Student: The target is the YlxR domain-containing protein from Bowdeniella nasicola.

Target sequence: MSDVVHVPERTCVGCRTRAPRDQLIRFVLREGRACYDPQAAASGRGAWLHPDETCRQAALRNRGMSRAFRTQVLAIDEITQ

Starting nanobody, numbered sequentially: QVQLQESGGGLVQTGGSLRLSCKASGRTDDIFLMAWSRQAPGKQREFVASIRVDRGSAYYSGSVKGRFTVSRDNAKETVYLQMNDLKPEDSAVYYCAAIVVILRGGILLIPEYWGRGTQVTVSS

Predicted starting complex, target first:
Amino acid sequence: MSDVVHVPERTCVGCRTRAPRDQLIRFVLREGRACYDPQAAASGRGAWLHPDETCRQAALRNRGMSRAFRTQVLAIDEITQ
Amino acid sequence: QVQLQESGGGLVQTGGSLRLSCKASGRTDDIFLMAWSRQAPGKQREFVASIRVDRGSAYYSGSVKGRFTVSRDNAKETVYLQMNDLKPEDSAVYYCAAIVVILRGGILLIPEYWGRGTQVTVSS
């Protein structure tokens, strides 16, 4: 008997542990801003974060968005697409 | 604000089954995840299971995987926890939580809302 479980995982920029992507919120980089991508469908490299205050604060302290995007991230915005 | 009401707890024998419900009401449009946690006396609250509200995908702690199933009814804004093959170590107060993600004016907010809990007791 075999179970096939293929769950795409991503690394949380706050706690730096892996989790199923559907349990994380996604951001994409647009013109120096981390844009929240609620549908997880926008093009480009994603940064992923557990939806909790602990991981949000950890990502701020460790500059997790800037590290994930390899550039200085100045703001968090809504995505328009 | 989101209000959560758990129901379905009770006393059940080892090997038995129980189904918990959690109804969400209020401003529910921005709920990202709904989750179940539990707390036994003298222990820290621990994650049990979660479900992505818009997609239905679920995640389980290792201690319950294969025995518990989380599901949803988005028309009623209710999530369920089907608990099978229950063991005495599953005895706890089970809490429902809703995790909301809001972006307003460039500020990311991730508020959590919790129910009052429902007691599950598994007898030997």

Tutor: Every structure and every change in binding here comes from computation, not measurement.

Student: What does R52E+I99R do?

Tutor: It is predicted to be strongly deleterious. In the starting design, binder Arg52 in CDR2 forms a salt bridge and a backbone hydrogen bond with target Asp22, while Ile99 in CDR3 rests against target Pro51. The mutant has no reliable docked structure. Glutamate could repel Asp22, and arginine puts charge into a nonpolar contact, but their effects cannot be separated.

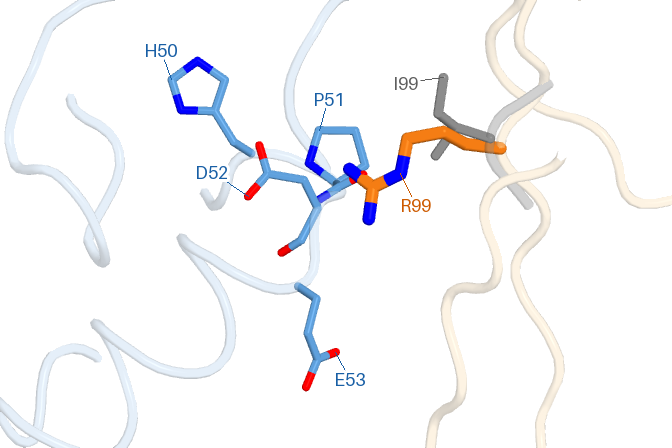
I99R overlaid on the earlier pose near target His50, Pro51, Asp52 and Glu53, with the old side chain gray, the new one orange and target residues blue. These views use one predicted model apiece and draw its polar contacts as dashes; the text counts only contacts that most of the models share.

Student: How about A58T?

Tutor: The prediction is neutral, so the starting design remains the incumbent. Neither alanine nor threonine at this CDR2 position keeps a contact with the target. Binder Leu103 loses its contact with target Tyr36, at no evident cost.

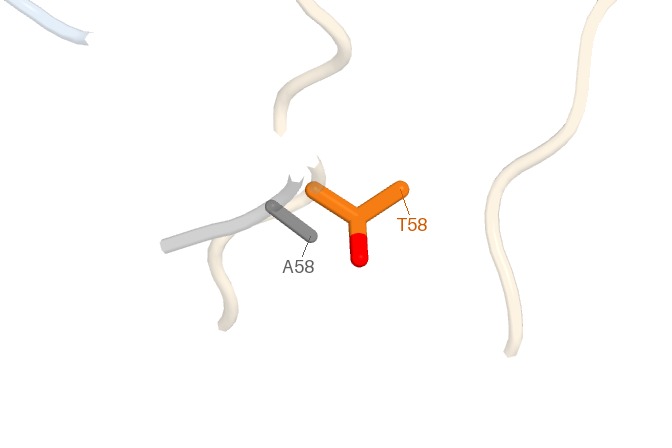
A58T, with no target residue near enough to draw.

Student: And Y59F?

Tutor: The modelled interface is essentially unchanged, and the incumbent stays. Binder Tyr59 in CDR2 lies against target Pro20 and Gln23. Phenylalanine keeps both contacts and adds Asp22, suggesting that the hydroxyl is dispensable. The hydrogen bond from binder Ser50 to target Gln23 disappears.

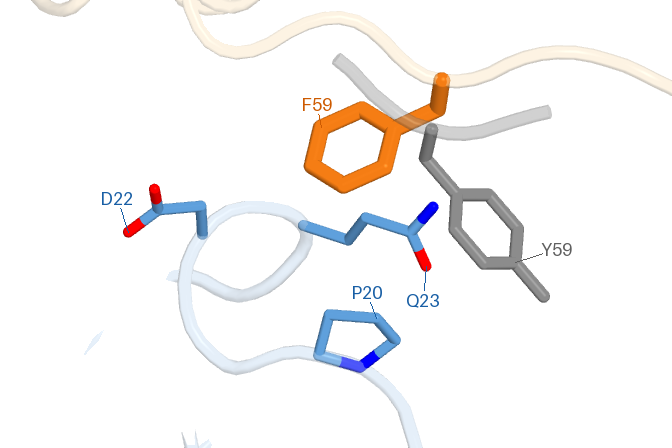
Y59F beside target Pro20, Asp22 and Gln23.

Student: What happens with L108Q?

Tutor: The modelled interface deteriorates sharply. Binder Leu108 in CDR3 nestles against target Phe27 and Arg56, whereas with glutamine the nanobody finds no dependable placement. A polar amide is probably a poor substitute for leucine against an aromatic ring.

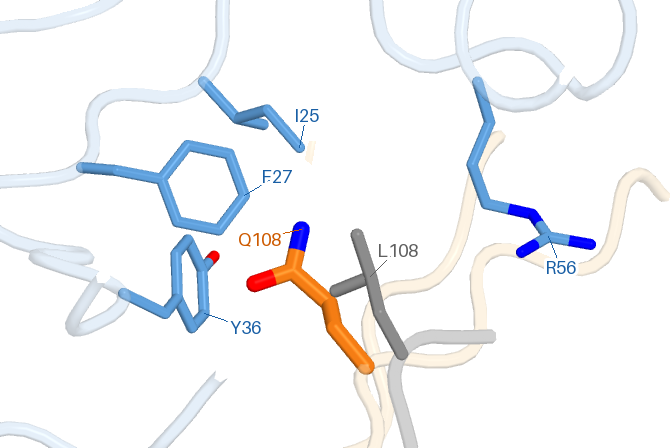
L108Q overlaid on the earlier pose, with target Ile25, Phe27, Tyr36 and Arg56.

Student: What about D54T?

Tutor: It is predicted to be beneficial, and this mutant becomes the incumbent. Neither side chain at this CDR2 position touches the target consistently, although binder Leu103 gains a contact with target Ile76. Removing a negative charge from the loop that meets target Asp22 might help, but the contacts offer no direct explanation.

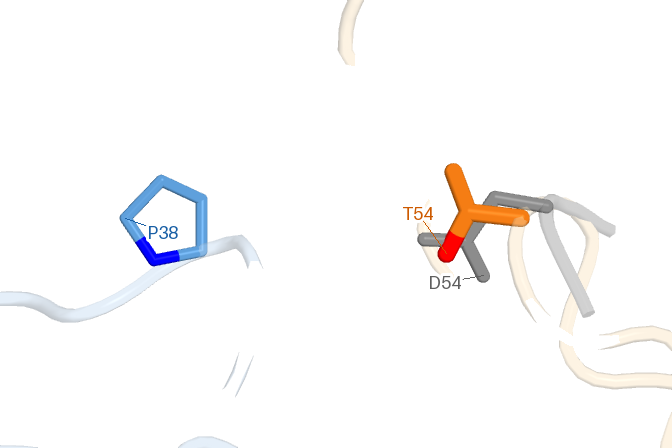
D54T near target Pro38.

Student: How does L103H+L108I compare with that incumbent?

Tutor: The pair is predicted to be highly deleterious. Binder Leu103 in CDR3 lies across target Tyr36, Ile76, Asp77 and Glu78; histidine keeps only Tyr36 and adds Pro38. Binder Ile108 retains target Phe27, trades Arg56 for Tyr36 and Ile79, and makes backbone hydrogen bonds to Glu78 and Thr80. The nanobody shifts, and its Val101 leaves target Ile25. The new bonds apparently fail to compensate for the disturbed fit, though neither edit can be singled out.

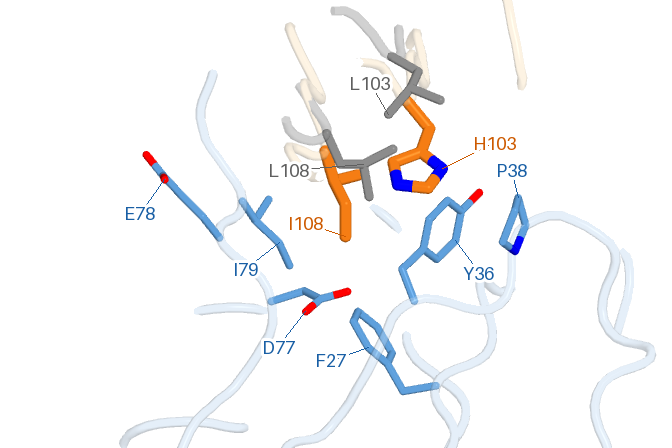
L103H+L108I with the old binder overlaid on the new pose, among target Phe27, Tyr36, Pro38, Asp77, Glu78 and Ile79.

Student: What does L33K give?

Tutor: A large deterioration in the modelled interface. Binder Leu33 in CDR1 only grazes target Asp22, Gln23 and Pro51, and lysine holds no lasting contact. Two hydrogen bonds also vanish: binder Ser50 to target Gln23, and binder Arg52 to the backbone of target Pro38. Leucine may be supporting its neighbours in a way lysine cannot.

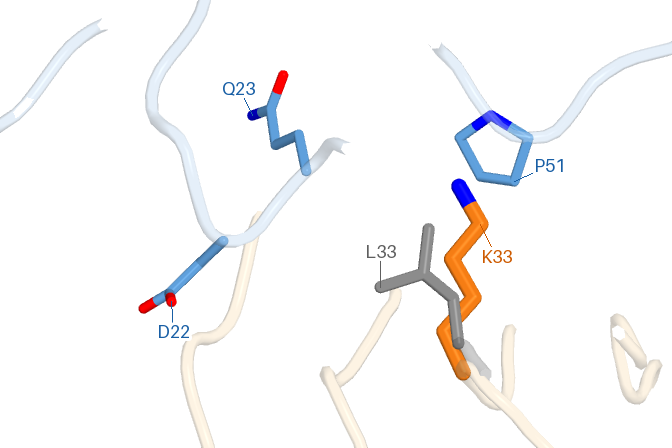
L33K near target Asp22, Gln23 and Pro51.

Student: And S57A+I99L?

Tutor: Together they are predicted to be severely deleterious. Binder Ser57 in CDR2 hydrogen-bonds to target Asp22, which alanine's side chain cannot do. Leucine at binder position 99 stays nonpolar but changes the branching of the side chain that meets target Pro51. No trustworthy complex emerges, and either edit or both could be responsible.

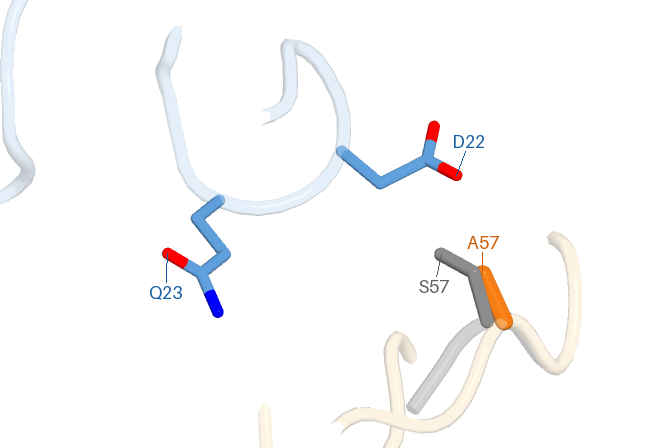
S57A beside target Asp22 and Gln23.

Student: How does L33H fare?

Tutor: The modelled interface deteriorates markedly. Of the binder leucine's three light contacts, histidine retains only target Pro51. The same two hydrogen bonds are lost as with lysine, and binder Arg55 no longer packs against target Asp22. A rigid, polar ring seems ill suited to this spot.

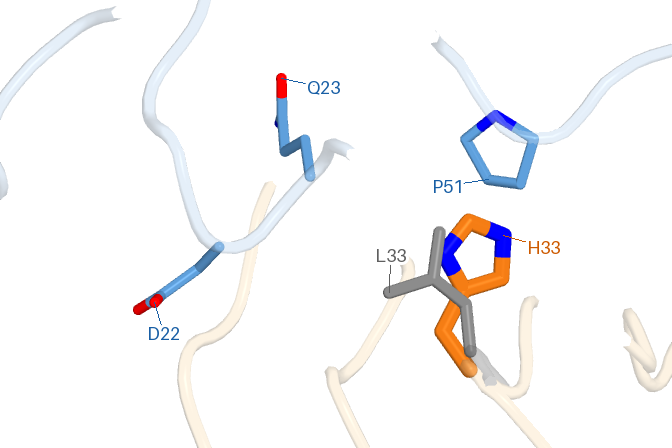
L33H near target Asp22, Gln23 and Pro51.

Student: What is the prediction for L103K?

Tutor: Strongly deleterious. Binder Lys103 keeps target Tyr36 and forms a salt bridge with Asp77, but gives up leucine's packing against Ile76, Asp77 and Glu78. The nanobody moves, separating its Val101 from target Ile25 and its Leu108 from target Arg56. Despite the acidic residues, this stretch of target strand appears to prefer a nonpolar partner.

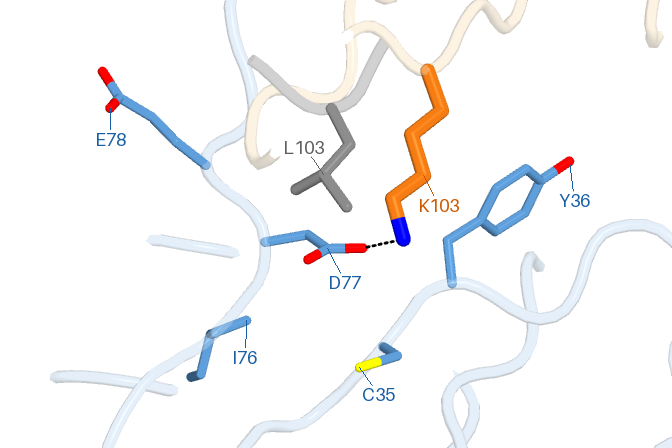
L103K among target Cys35, Tyr36, Ile76, Asp77 and Glu78.

Student: What about L33T?

Tutor: It is predicted to be deleterious, though less so than lysine or histidine. Threonine loses the binder leucine's light contacts. Binder Ser50 again drops its bond to target Gln23, and binder Arg52 loses its packing against target Asp22. Threonine may be too small and polar to fill leucine's place.

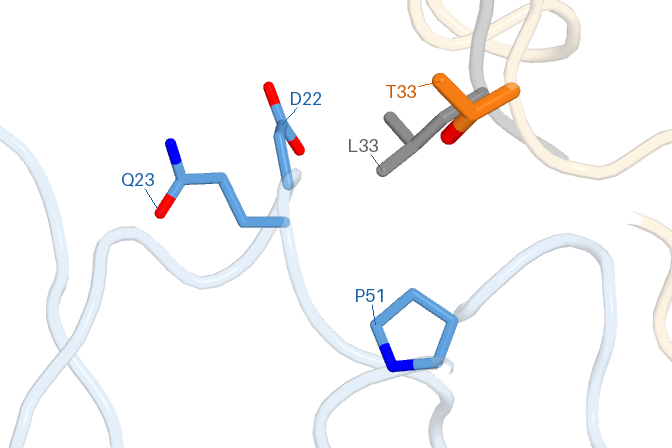
L33T near target Asp22, Gln23 and Pro51.

Student: And L33R?

Tutor: Here the modelled interface deteriorates greatly. Binder Arg33 brushes target Gln23 and Pro51 but forms no salt bridge with Asp22, while binder Arg55 loses both its bridge and its packing there. The bond from binder Ser50 goes too. A nearby acid evidently does not guarantee a place for another positive charge.

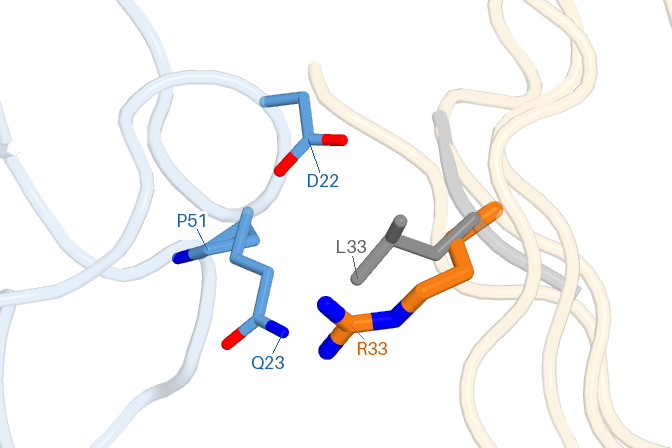
L33R near target Asp22, Gln23 and Pro51.

Student: What does L33Q do?

Tutor: The predicted effect is deleterious. Glutamine makes no persistent target contact, and the losses at binder Ser50 and Arg52 match those with threonine, although binder Arg55 gains a hydrogen bond to the backbone of target Ala40. Every polar replacement so far breaks the Ser50 bond, but so does the neutral Y59F, so that loss is unlikely to be the whole explanation.

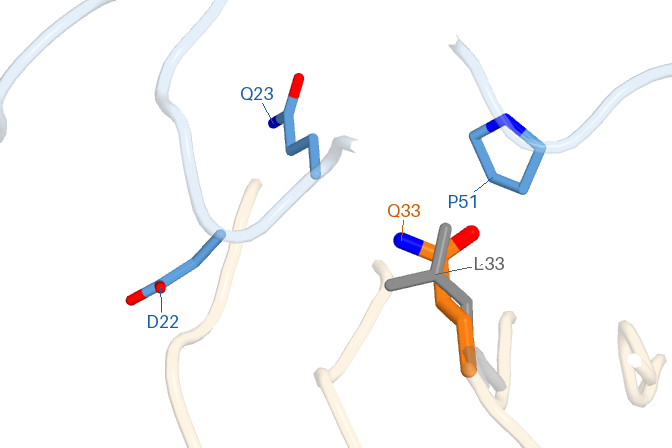
L33Q near target Asp22, Gln23 and Pro51.

Student: How about V101W?

Tutor: The modelled interface deteriorates drastically. Binder Val101 in CDR3 fits against target Ile25 and Tyr36, and with tryptophan no credible docking is found. Both side chains are hydrophobic, so the likely problem is too little room for the large double ring.

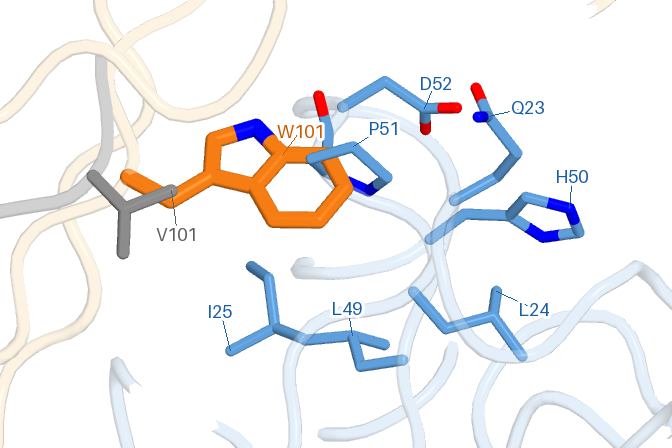
V101W overlaid on the earlier pose, with target Gln23, Leu24, Ile25, Leu49, His50, Pro51 and Asp52.

Student: What comes of R55L?

Tutor: The modelled interface improves, and the new incumbent carries D54T+R55L. Binder Arg55 in CDR2 forms a salt bridge with target Asp22 but also sits close to the positive target Arg21. Leucine keeps the packing against Asp22 and loses both charge interactions. Relief from repulsion plausibly outweighs the bridge, especially as binder Arg52 and Ser57 also engage Asp22.

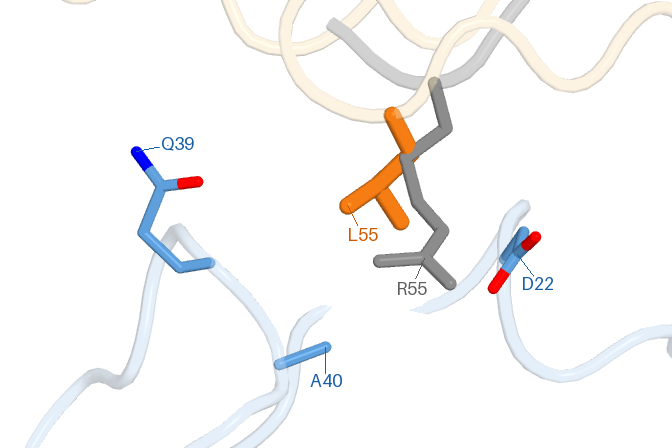
R55L beside target Asp22, Gln39 and Ala40.

Student: And L103M?

Tutor: It is predicted to be deleterious. Binder Met103 touches the same target residues as leucine, Tyr36, Ile76, Asp77 and Glu78, so the contacts do not explain the result. Perhaps the flexible, unbranched chain fits less snugly.

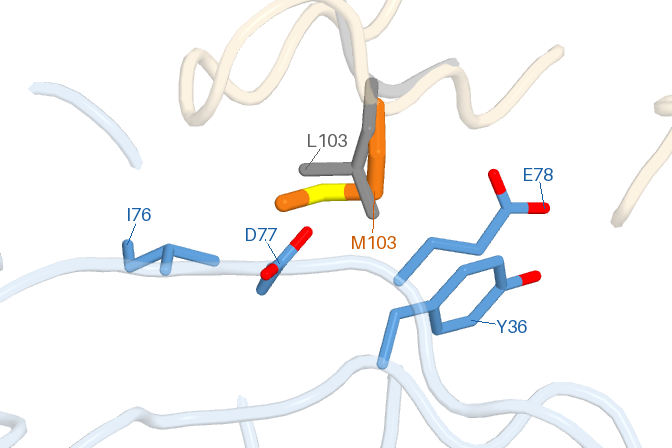
L103M among target Tyr36, Ile76, Asp77 and Glu78.

Student: What does L33I+E112R do?

Tutor: This pair is predicted to be beneficial, and both edits join the incumbent. Binder Ile33 sits firmly against target Gln23, which leucine only skims, while binder Phe32 loses its contact with that residue. In CDR3, binder Glu112 has no stable target contact, whereas arginine lightly reaches target Pro51 and Asp52. Closer nonpolar packing and a more suitable charge near Asp52 could each contribute, but neither edit is tested alone.

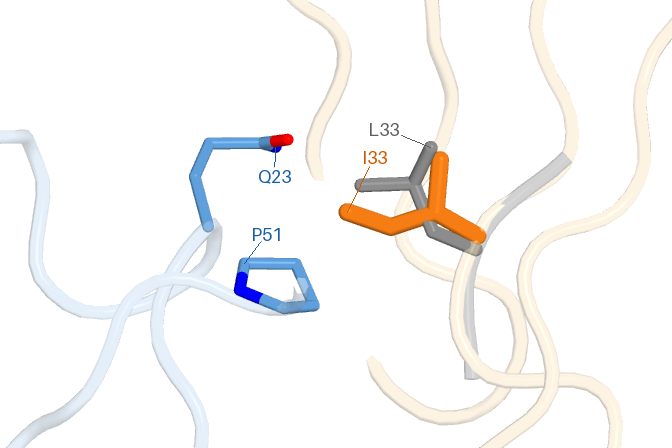
L33I beside target Gln23 and Pro51.

Student: How does F32W turn out?

Tutor: The modelled interface deteriorates substantially. Binder Phe32 in CDR1 lies against target Leu24, Ile25 and Pro51. Tryptophan keeps all three and adds Tyr36, but the nanobody is displaced and its Ser57 no longer packs against target Asp22. The bigger ring probably gains its extra contact at the expense of the overall fit.

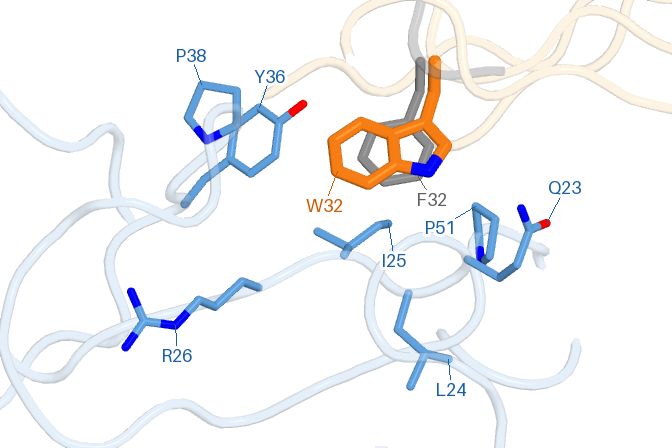
F32W among target Gln23, Leu24, Ile25, Arg26, Tyr36, Pro38 and Pro51.

Student: And L103F?

Tutor: A deleterious effect is predicted, so the incumbent stands. Binder Leu103 now contacts target Ile76, Asp77 and Glu78. Phenylalanine adds Tyr36, but binder Ile99 loses target Pro51, hinting that the ring disturbs how CDR3 sits. As with methionine, being hydrophobic seems insufficient without leucine's shape.

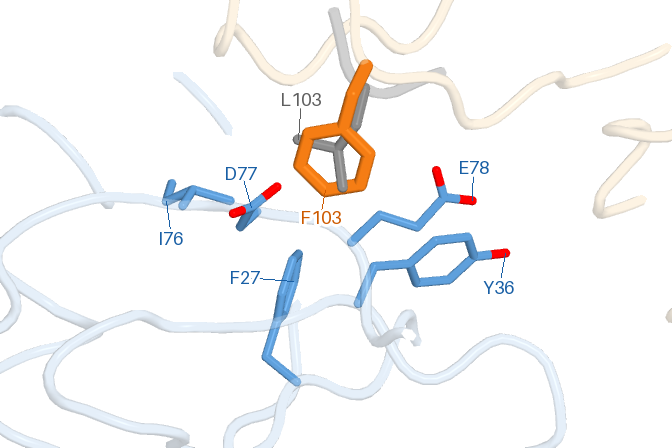
L103F among target Phe27, Tyr36, Ile76, Asp77 and Glu78.

Student: Which design is best overall?

Tutor: The one carrying L33I+D54T+R55L+E112R. Its interface is modelled with confidence, and it is predicted to bind far better than the starting nanobody.

Final sequence: QVQLQESGGGLVQTGGSLRLSCKASGRTDDIFIMAWSRQAPGKQREFVASIRVTLGSAYYSGSVKGRFTVSRDNAKETVYLQMNDLKPEDSAVYYCAAIVVILRGGILLIPRYWGRGTQVTVSS

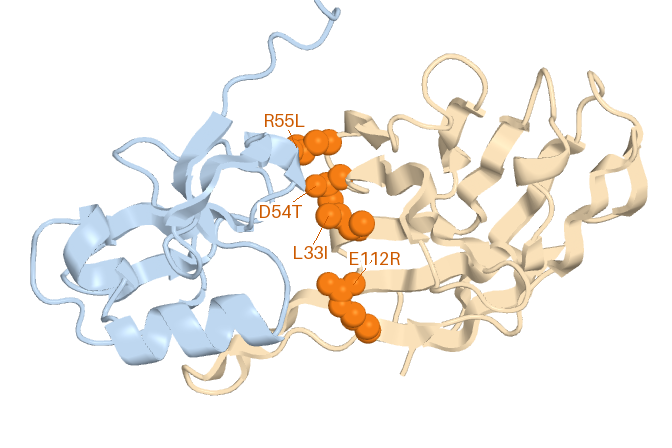
The final complex, with the target pale blue, the binder pale orange and the side chains that differ from the start as orange spheres.

Student: So what does this target want from a binder?

Tutor: The predictions favor closely fitted nonpolar side chains over its strands and neighbouring loops. Binder Phe32 covers target Leu24, Ile25 and Pro51, Val101 meets Ile25 and Tyr36, Leu103 lies along Ile76 to Glu78, and Leu108 meets Phe27 and Arg56. Binder Ile99 and Ile110 also rest against target Pro51.

Around target Asp22 and Gln23, the favored design keeps hydrogen bonds from binder Ser50, Arg52 and Ser57, with an aromatic ring at 59 and an aliphatic residue at 33. Binder position 54 does better with threonine than aspartate, and 55 with leucine than arginine. Arginine at 112 is supported only in combination with Ile33.

The predictions argue against tryptophan at binder positions 32 and 101, polar or charged residues at 33, glutamine at 108, and every tested replacement for Leu103. They favor preserving the overall fit, even when an edit offers an extra contact or salt bridge.